A binder for this site on the transglycosylase SLT domain-containing protein from Arsenicicoccus faces a mixed chemical problem. The surface is largely helical, with tryptophan, leucine and proline lying among arginines and small polar groups. Covering the greasy parts must be balanced against leaving the polar ones with partners or access to water.

All structures and outcomes here are computed, by predicting each complex and evaluating its interface, and none is measured.

The target sequence: MKTRLRALIEQVAAEHGVDRRLALAVGLQESGWRQDVTSHVGARGAMQVMPANARWASALAGRRLDLGDARDNVTAGVVILKQLQATAGSEDAAIGAYYQGLPSVTQRGMYRETRRYVASVKAHRSRM

The starting binder, an 85-residue miniprotein: MRKEIVKFLKKHKPEIVKAMVEYNKENGQPEFTEDDFKEYVEEVAKAKDPAAVRKILGMFGWAMFATGVDEEIAKEILELEKKVK

Structure prediction before any mutation:
């Protein structure tokens, strides 16, 4: 199960021109590469995508994404991450915005917990 | 190009402010105000770095998609982001 989802993340990241190690690191941080997880606030699947962001992710991908489907969930996370790399101002800010949301990071900067999230993702990435 | 983006943001001020107000409320942020909107538009107008412009557009677009106010305007914001180089 984990091996298949890892391969799926690598494949989708490659398809969208996103660094595979970054995508794997975010997936590891979010779910441990498991699709069958839902957070207490409703974040879904391998990339822990909030349902409220499904429309945004679908617009970025150019098709409707079902967060319950493993490939679509991974696609949603990857296209969101790609968009954040283009808009957040730095790689750290892009990773932070994935956790905290770009509006919150833009208005308030990264919270302490967000900085810990960024450090954790970067640590995962360095081992991949 | 900045003049075009500023004009677009002012044209859609009601929807953008509504989306940011709803987004901030749902996410435990201080209330977004019309003065905040004005300050962001002024930053878009004066920013030398296109990344600063893309970040502000990205913020508004994210909030509009997340709240559903207004998805078509949010799609136009995505297109504007692509033009900011």
């Amino acid at each position: 199960m984990k091996t298949r989802l890892r391969a799926l993340i690598e494949q989708v990241a490659a398809e969208h021109g996103v660094d595979r190690r970054l995508a794997l690191a975010v997936g590891l941080q979010e779910s441990g590469w498991r699709q069958d997880v839902t957070s207490h606030v409703g974040a879904r699947g391998a990339m822990q995508v909030m349902p409220a962001n499904a429309r945004w992710a679908s617009a970025l991908a150019g098709r409707r994404l079902d967060l319950g489907d493993a490939r679509d969930n991974v696609t949603a996370g990857v296209v969101i991450l790609k968009q954040l790399q283009a808009t957040a101002g730095s790689e750290d800010a892009a990773i932070g915005a994935y956790y905290q949301g770009l509006p919150s990071v833009t208005q308030r900067g990264m919270y302490r917990e967000t900085r810990r999230y960024v450090a954790s993702v970067k640590a995962h990435r360095s081992r991949m | 190009m900045r003049k075009e983006i500023v004009k677009f943001l002012k044209k859609h001020k009601p929807e953008i402010v509504k989306a940011m107000v709803e987004y901030n409320k749902e996410n435990g942020q201080p209330e977004f105000t019309e003065d905040d909107f004005k300050e962001y538009v002024e930053e878009v107008a004066k920013a030398k770095d296109p990344a600063a412009v893309r970040k502000i557009l990205g913020m508004f677009g994210w909030a509009m998609f997340a709240t559903g106010v207004d998805e078509e305007i949010a799609k136009e914001i995505l297109e504007l982001e692509k033009k900011v180089k």

Each mutant is compared with the parent sequence, meaning the best design up to that point.

## Mutant 1: W62Q

What does W62Q do in the binder's third helix? Predicted affinity decreases sharply. Trp62 lies against the target's Trp56, Leu84, Gly101, Leu102 and Pro103. Glutamine keeps Trp56 and Pro103 and hydrogen bonds to the Leu102 backbone, but the binder shifts its pose. In this sequence, the bond apparently cannot make up for the ring.

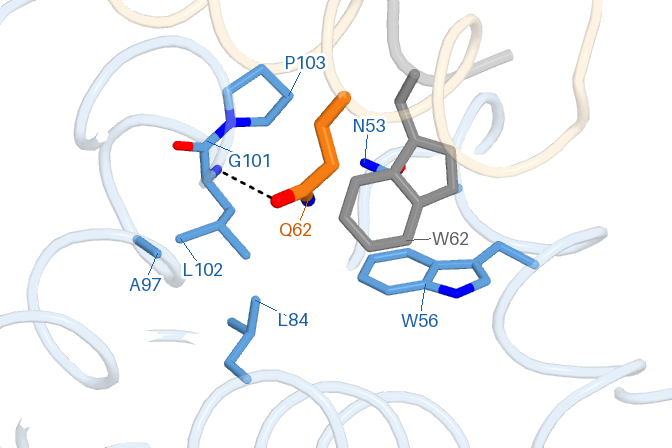
W62Q near target Trp56, Leu102 and Pro103, with the old binder overlaid on the new pose, the old side chain gray, the new one orange and target residues blue. The close-ups each come from a single predicted structure, whose polar contacts are dashed; the text goes by what most predictions agree on, which may be fewer bonds.

## Mutant 2: M59Y and F65Y

How do two tyrosines, M59Y and F65Y, fare in that helix? Predicted binding is greatly reduced, and the binder cannot be placed reliably. In the parent, Met59 rests on target Pro103, Thr106 and Gln107, and Phe65 on target Arg55, Trp56 and Ala59. A rigid ring may fit poorly where flexible methionine sits, though either mutation could be responsible.

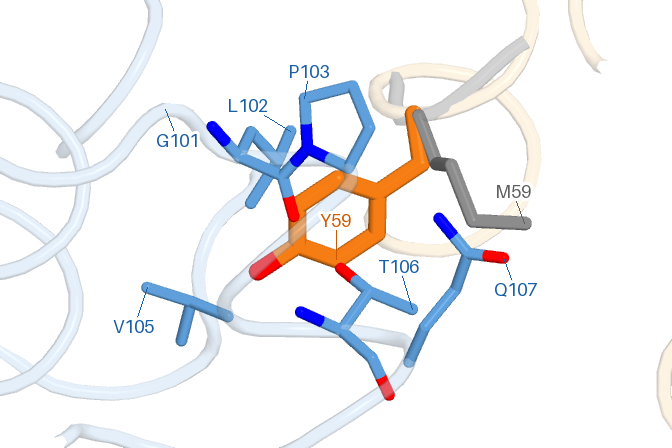
M59Y overlaid on the parent's pose, near target Pro103, Thr106 and Gln107.

## Mutant 3: Q29E and F32R

What if a binder loop takes on charges through Q29E and F32R? Predicted affinity decreases. Glu29 keeps the glutamine's hydrogen bonds to target Ser104 and Tyr111 and adds a salt bridge to Arg108. Arg32 hydrogen bonds to target Gln107, which phenylalanine only grazes. The added contacts do not explain the loss, though pulling charges out of water may be costly.

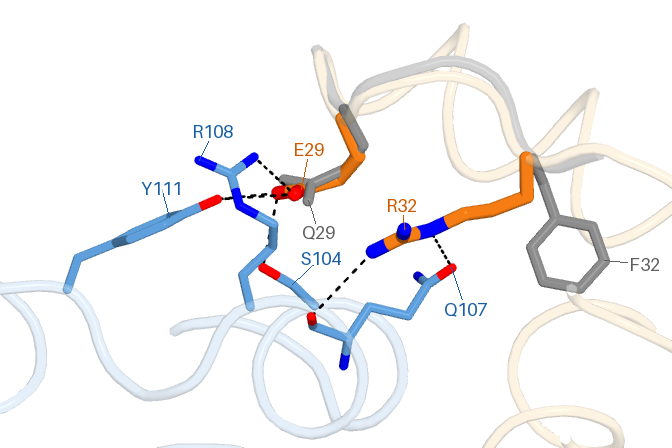
Q29E and F32R with target Ser104, Gln107, Arg108 and Tyr111.

## Mutant 4: F65Y

And F65Y on its own? Predicted binding is reduced. Tyrosine touches the same target residues, Arg55, Trp56 and Ala59, and the backbone hydrogen bond to Arg55 survives. The contacts give no clear reason, but the added hydroxyl may suit this largely nonpolar patch poorly.

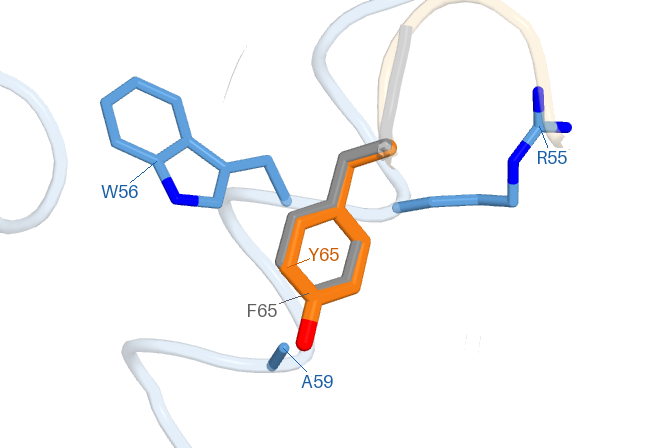
F65Y beside target Arg55, Trp56 and Ala59.

## Mutant 5: F32Y

How does the same swap go in the loop, as F32Y? Here too, predicted affinity decreases. Both rings merely brush target Gln107, so the interface contacts leave the result unexplained.

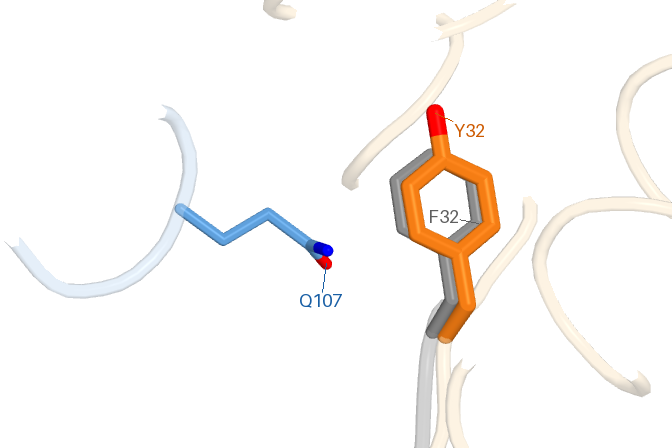
F32Y next to target Gln107.

## Mutant 6: Y40L and A63N

What comes of Y40L in the second helix with A63N in the third? The result is a large decrease in predicted affinity, with no dependable pose. The parent's Tyr40 only skims target Thr106 and Gln107, and its Ala63 skims target Pro103. Shrinking one and enlarging the other may disturb the binder's own packing, but their effects cannot be separated.

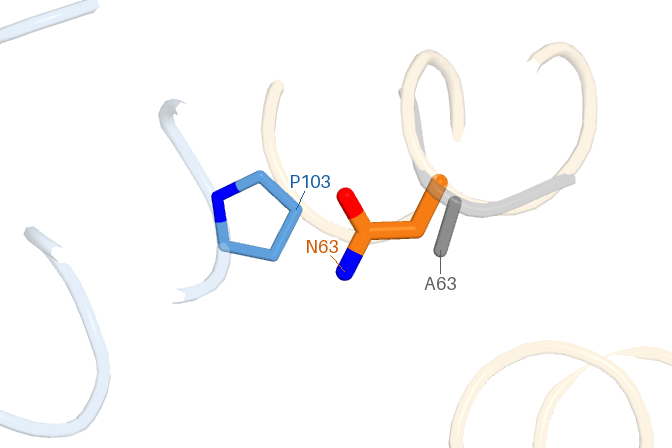
A63N overlaid on the parent's pose, near target Pro103.

## Mutant 7: R54W and E81R

What about R54W in the third helix and E81R in the fourth? Predicted binding is strongly reduced, and the placement becomes uncertain. In the parent, Arg54 hydrogen bonds to the backbone of target Ala86, and Glu81 to target Gln83. Tryptophan lacks arginine's flexible reach, and the charge reversal at 81 replaces a hydrogen bond acceptor with a donor.

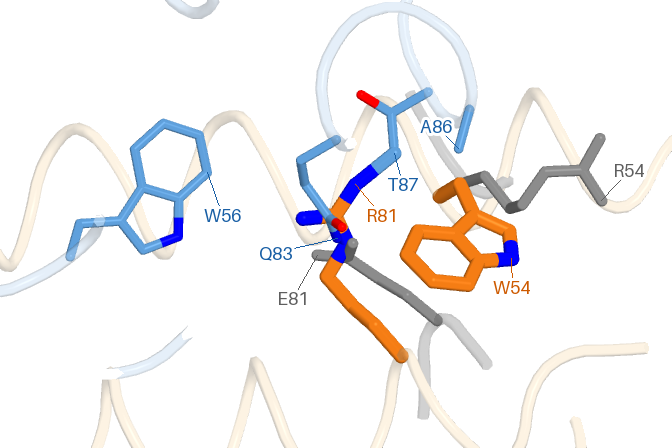
R54W and E81R with target Gln83, Ala86 and Thr87.

## Mutant 8: R54E and E81R

What if those positions trade charges, as R54E and E81R? Again predicted affinity decreases steeply, without a trustworthy pose. Glutamate cannot donate a hydrogen bond to the backbone carbonyl of target Ala86. E81R is common to this mutant and the previous one, but both also remove the binder's Arg54, so the cause stays open.

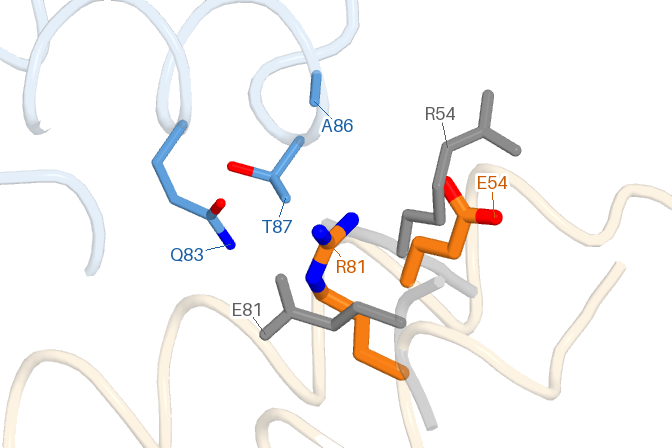
R54E and E81R with target Gln83, Ala86 and Thr87.

## Mutant 9: Y23R

How does the first helix respond to Y23R? Predicted binding is reduced severely, and no convincing arrangement emerges. The parent's Tyr23 sits against target Pro103. Aromatic faces pair well with proline rings, and a flexible, charged arginine is probably a poor substitute.

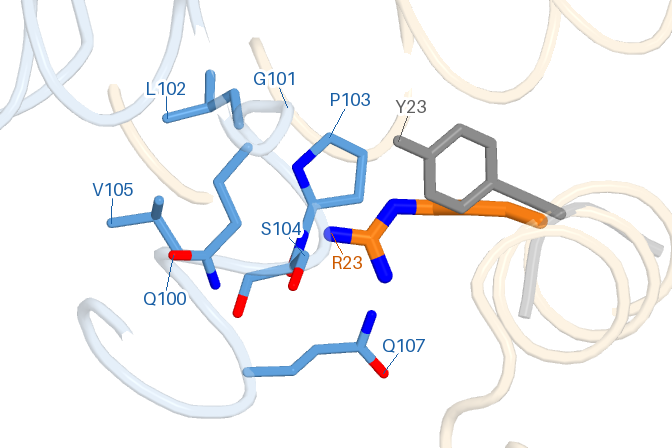
Y23R overlaid on the parent's pose, near target Pro103 and Ser104.

## Mutant 10: V69K

Does V69K, in the loop after the third helix, make a difference? Predicted affinity increases, and this becomes the parent sequence. Neither valine nor lysine touches the target consistently. Elsewhere, binder Gln29 settles against target Ser104, and binder Lys55 moves from target Thr106 to Thr87. The benefit seems indirect, perhaps a small adjustment in how the binder sits.

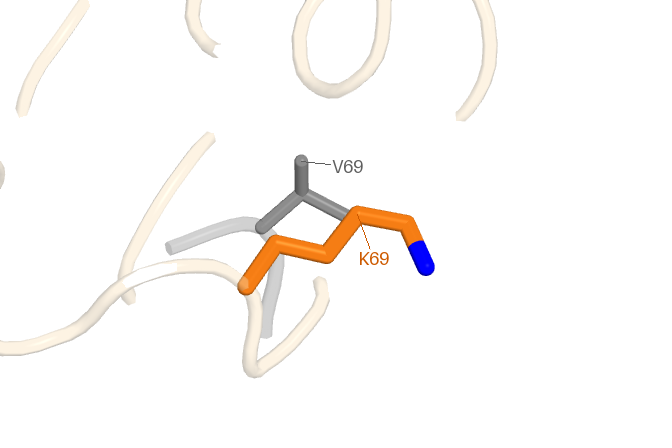
V69K, with no target residue close enough to draw.

## Mutant 11: M59Q and F65Y

How does the new parent take M59Q with F65Y? Predicted affinity shows a large decrease. Gln59 still meets target Pro103 and Thr106 but loses Gln107, while Tyr65 keeps its backbone bond to target Arg55 but no longer lies against it. Binder Gln29 also loses packing with target Ser104, as do binder Lys55 and Glu81 with Thr87. Added polarity at two greasy positions may loosen the whole fit.

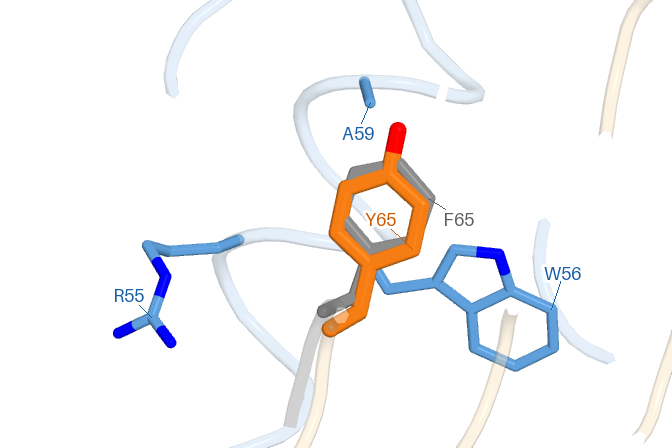
F65Y with target Arg55, Trp56 and Ala59.

## Mutant 12: K85E

What happens with K85E at the binder's C-terminus? Predicted binding is reduced. Neither residue makes lasting contact with the target, yet binder Glu81 loses its hydrogen bond and packing with target Thr87, and binder Lys55 returns to Thr106. A second negative charge near Glu81 may unsettle this end of the helix.

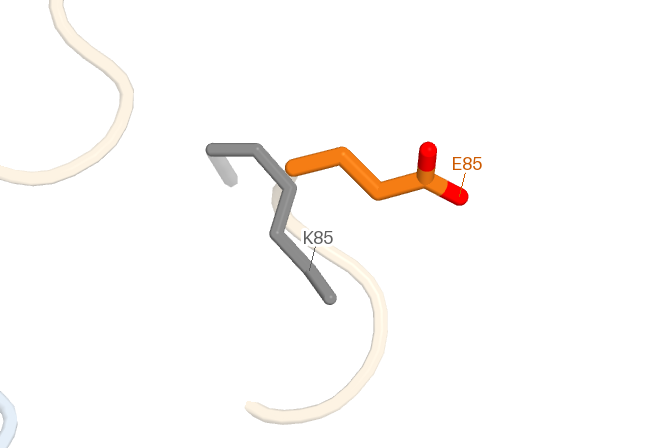
K85E, with no target residue within drawing range.

## Mutant 13: A51Q and W62Q

What does A51Q do together with W62Q, both in the third helix? Predicted binding is improved, and both mutations enter the parent sequence. Where Ala51 hardly reaches target Thr87, Gln51 hydrogen bonds to the backbone of Ala86 and Thr87 and rests on Gly89. Gln62 again trades broad ring contact for a bond to the target's Leu102 backbone, keeping Trp56 and Pro103. Binder Lys55 and Glu81 lose their Thr87 contacts.

W62Q alone fared badly in the starting design, so context matters. The two glutamines may anchor the helix jointly, although binder Lys69 is also present now.

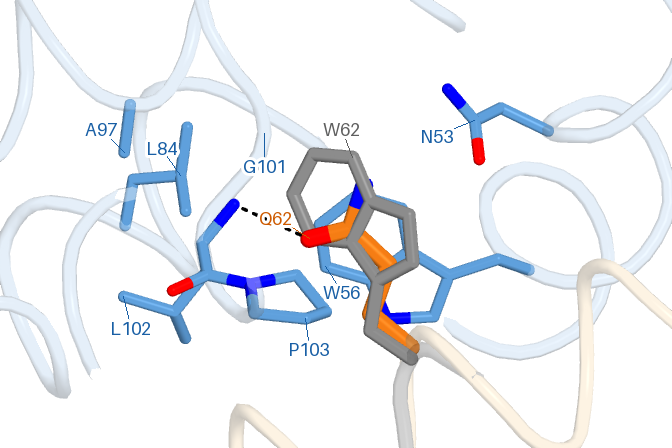
W62Q among target Trp56, Leu84, Leu102 and Pro103.

## Mutant 14: M20L

What is the effect of M20L in the first helix? Predicted binding is essentially unchanged, and the parent keeps methionine. Met20 leans on target Gln107, whereas leucine only brushes it and Pro103. That contact seems to contribute little.

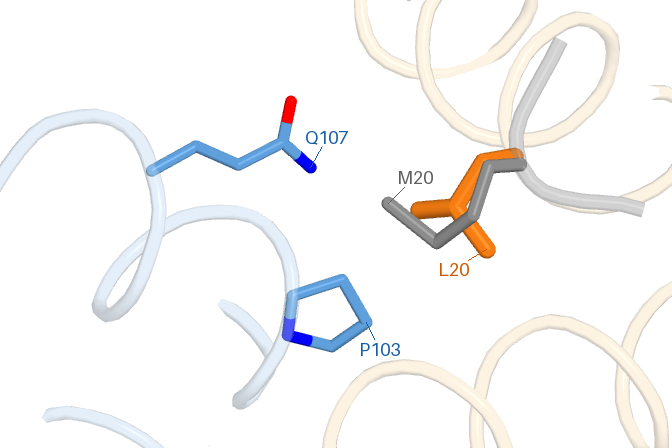
M20L near target Pro103 and Gln107.

## Mutant 15: Q51F and Q62E

What if both glutamines change, through Q51F and Q62E? Predicted affinity decreases drastically, and the pose is unresolved. Phenylalanine cannot reproduce the side-chain bonds to the backbone of target Ala86 and Thr87. Glutamate lacks the amide donor and would bring a charge near target Trp56 and Pro103. Either could account for the loss.

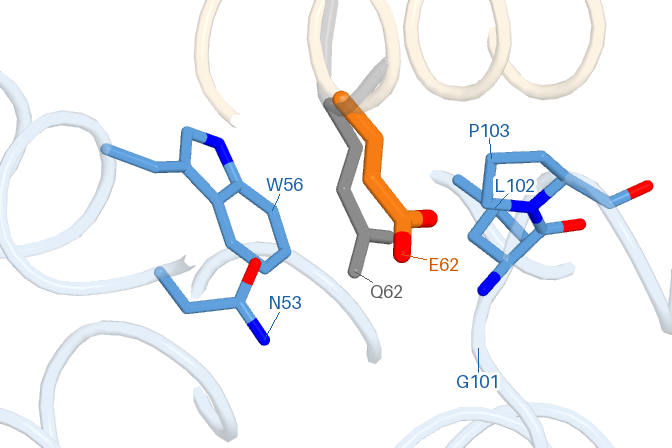
Q62E overlaid on the parent's pose, near target Trp56, Leu102 and Pro103.

## Mutant 16: F65K

How does F65K fare in the third helix? Predicted binding is much reduced, with no well-defined placement. Lysine removes the ring that covers target Trp56 and Ala59 and would put a positive charge beside target Arg55. Together with F65Y, this suggests a preference for an uncharged, fully nonpolar ring.

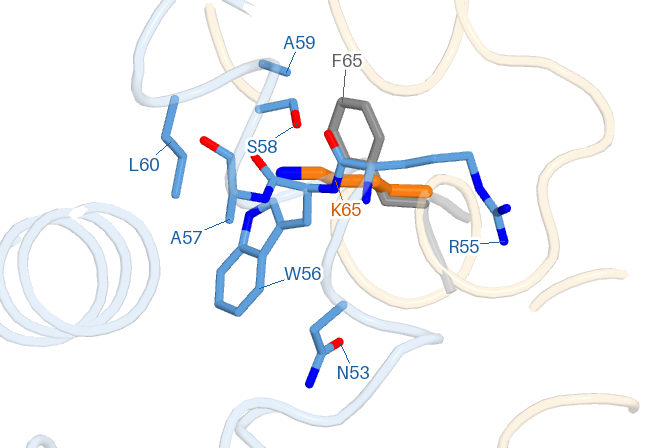
F65K overlaid on the parent's pose, near target Arg55, Trp56 and Ala59.

## Mutant 17: R54Y

What does R54Y do in the same helix? Predicted affinity decreases. In this parent Arg54 lies along target Thr87, while tyrosine makes only glancing contact with Ala86 and Thr87. Two hydrogen bonds also vanish: binder Gln51 to target Ala86, and the backbone of binder Ala66 to target Arg55. The stiffer ring probably seats the helix less well.

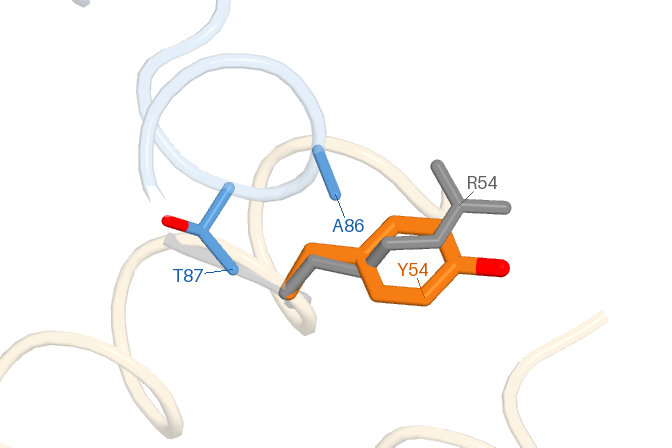
R54Y beside target Ala86 and Thr87.

## Mutant 18: Q62W

What if Q62W restores the original tryptophan? The outcome is a large decrease in predicted affinity. The ring regains target Leu84 and Gly101, but the hydrogen bond to the Leu102 backbone goes, as does the one from binder Ala66 to target Arg55. This isolates Gln62 as important in the current parent. Tryptophan's bulk may conflict with the seating that binder Gln51 favors.

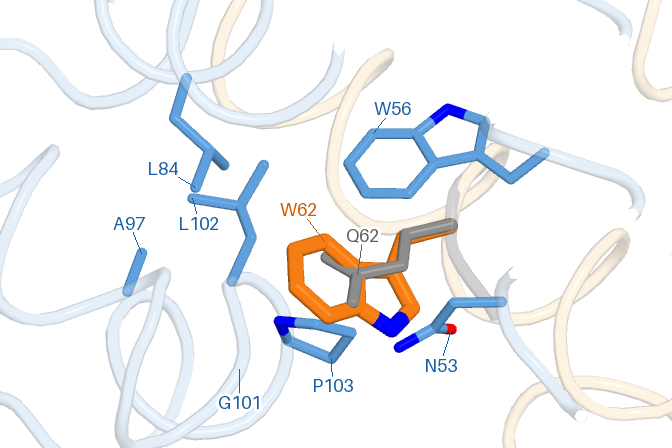
Q62W among target Trp56, Leu84, Gly101, Leu102 and Pro103.

## Mutant 19: Q29L and E81I

How do Q29L in the loop and E81I in the fourth helix perform? Predicted affinity increases, and both are carried forward. Leu29 gives up hydrogen bonds to target Ser104 and Tyr111 and lies against Ser104 and Arg108. Ile81 exchanges a bond to target Gln83 for contact with Thr87, and binder Leu78 gains target Ala59. Nonpolar packing may be worth more here than hydrogen bonds that compete with water, though neither mutation is tested alone.

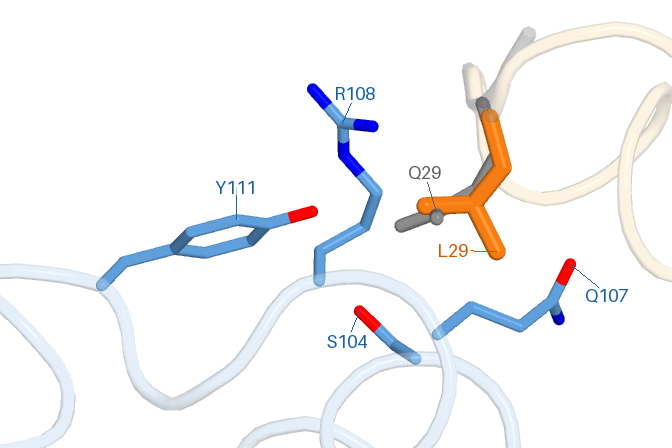
Q29L with target Ser104, Arg108 and Tyr111.

## What the target wants

The best design carries Q29L, A51Q, W62Q, V69K and E81I. Its predicted binding is greatly improved over the start, and its interface is modelled with confidence.

The final sequence: MRKEIVKFLKKHKPEIVKAMVEYNKENGLPEFTEDDFKEYVEEVAKAKDPQAVRKILGMFGQAMFATGKDEEIAKEILELIKKVK

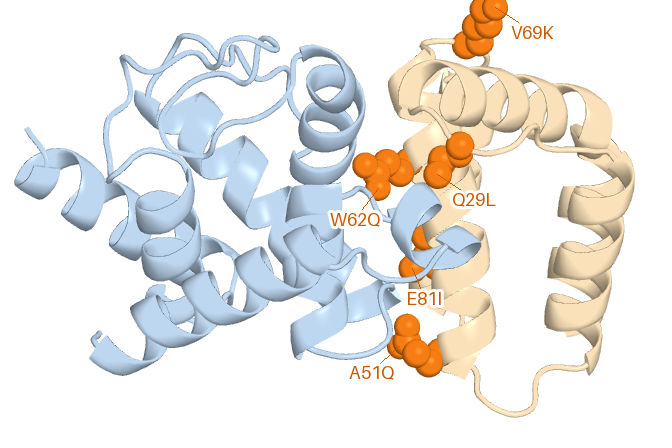
The whole final complex, with the target pale blue, the binder pale orange and the side chains that differ from the start as orange spheres.

The predictions favor an interface built on the binder's third helix. Gln51 and Gln62 supply neutral amides that bond to the target backbone, at Ala86 and Thr87 and at Leu102, and they are best kept as a pair. Long, flexible Arg54 supports them at target Ala86 and Thr87. Phe65 supplies a nonpolar ring for target Arg55, Trp56 and Ala59, while binder Met59 and the aromatic Tyr23 cover target Pro103.

Around that core, the models favor aliphatic side chains at binder positions 29 and 81, taken together, and lysine over valine at 69, away from the interface. They disfavor arginine at 23, tyrosine at 32 or 54, tyrosine or lysine at 65, and glutamate at 85. Extra contacts alone do not ensure better predicted binding, and the choice at position 62 depends on the rest of the binder.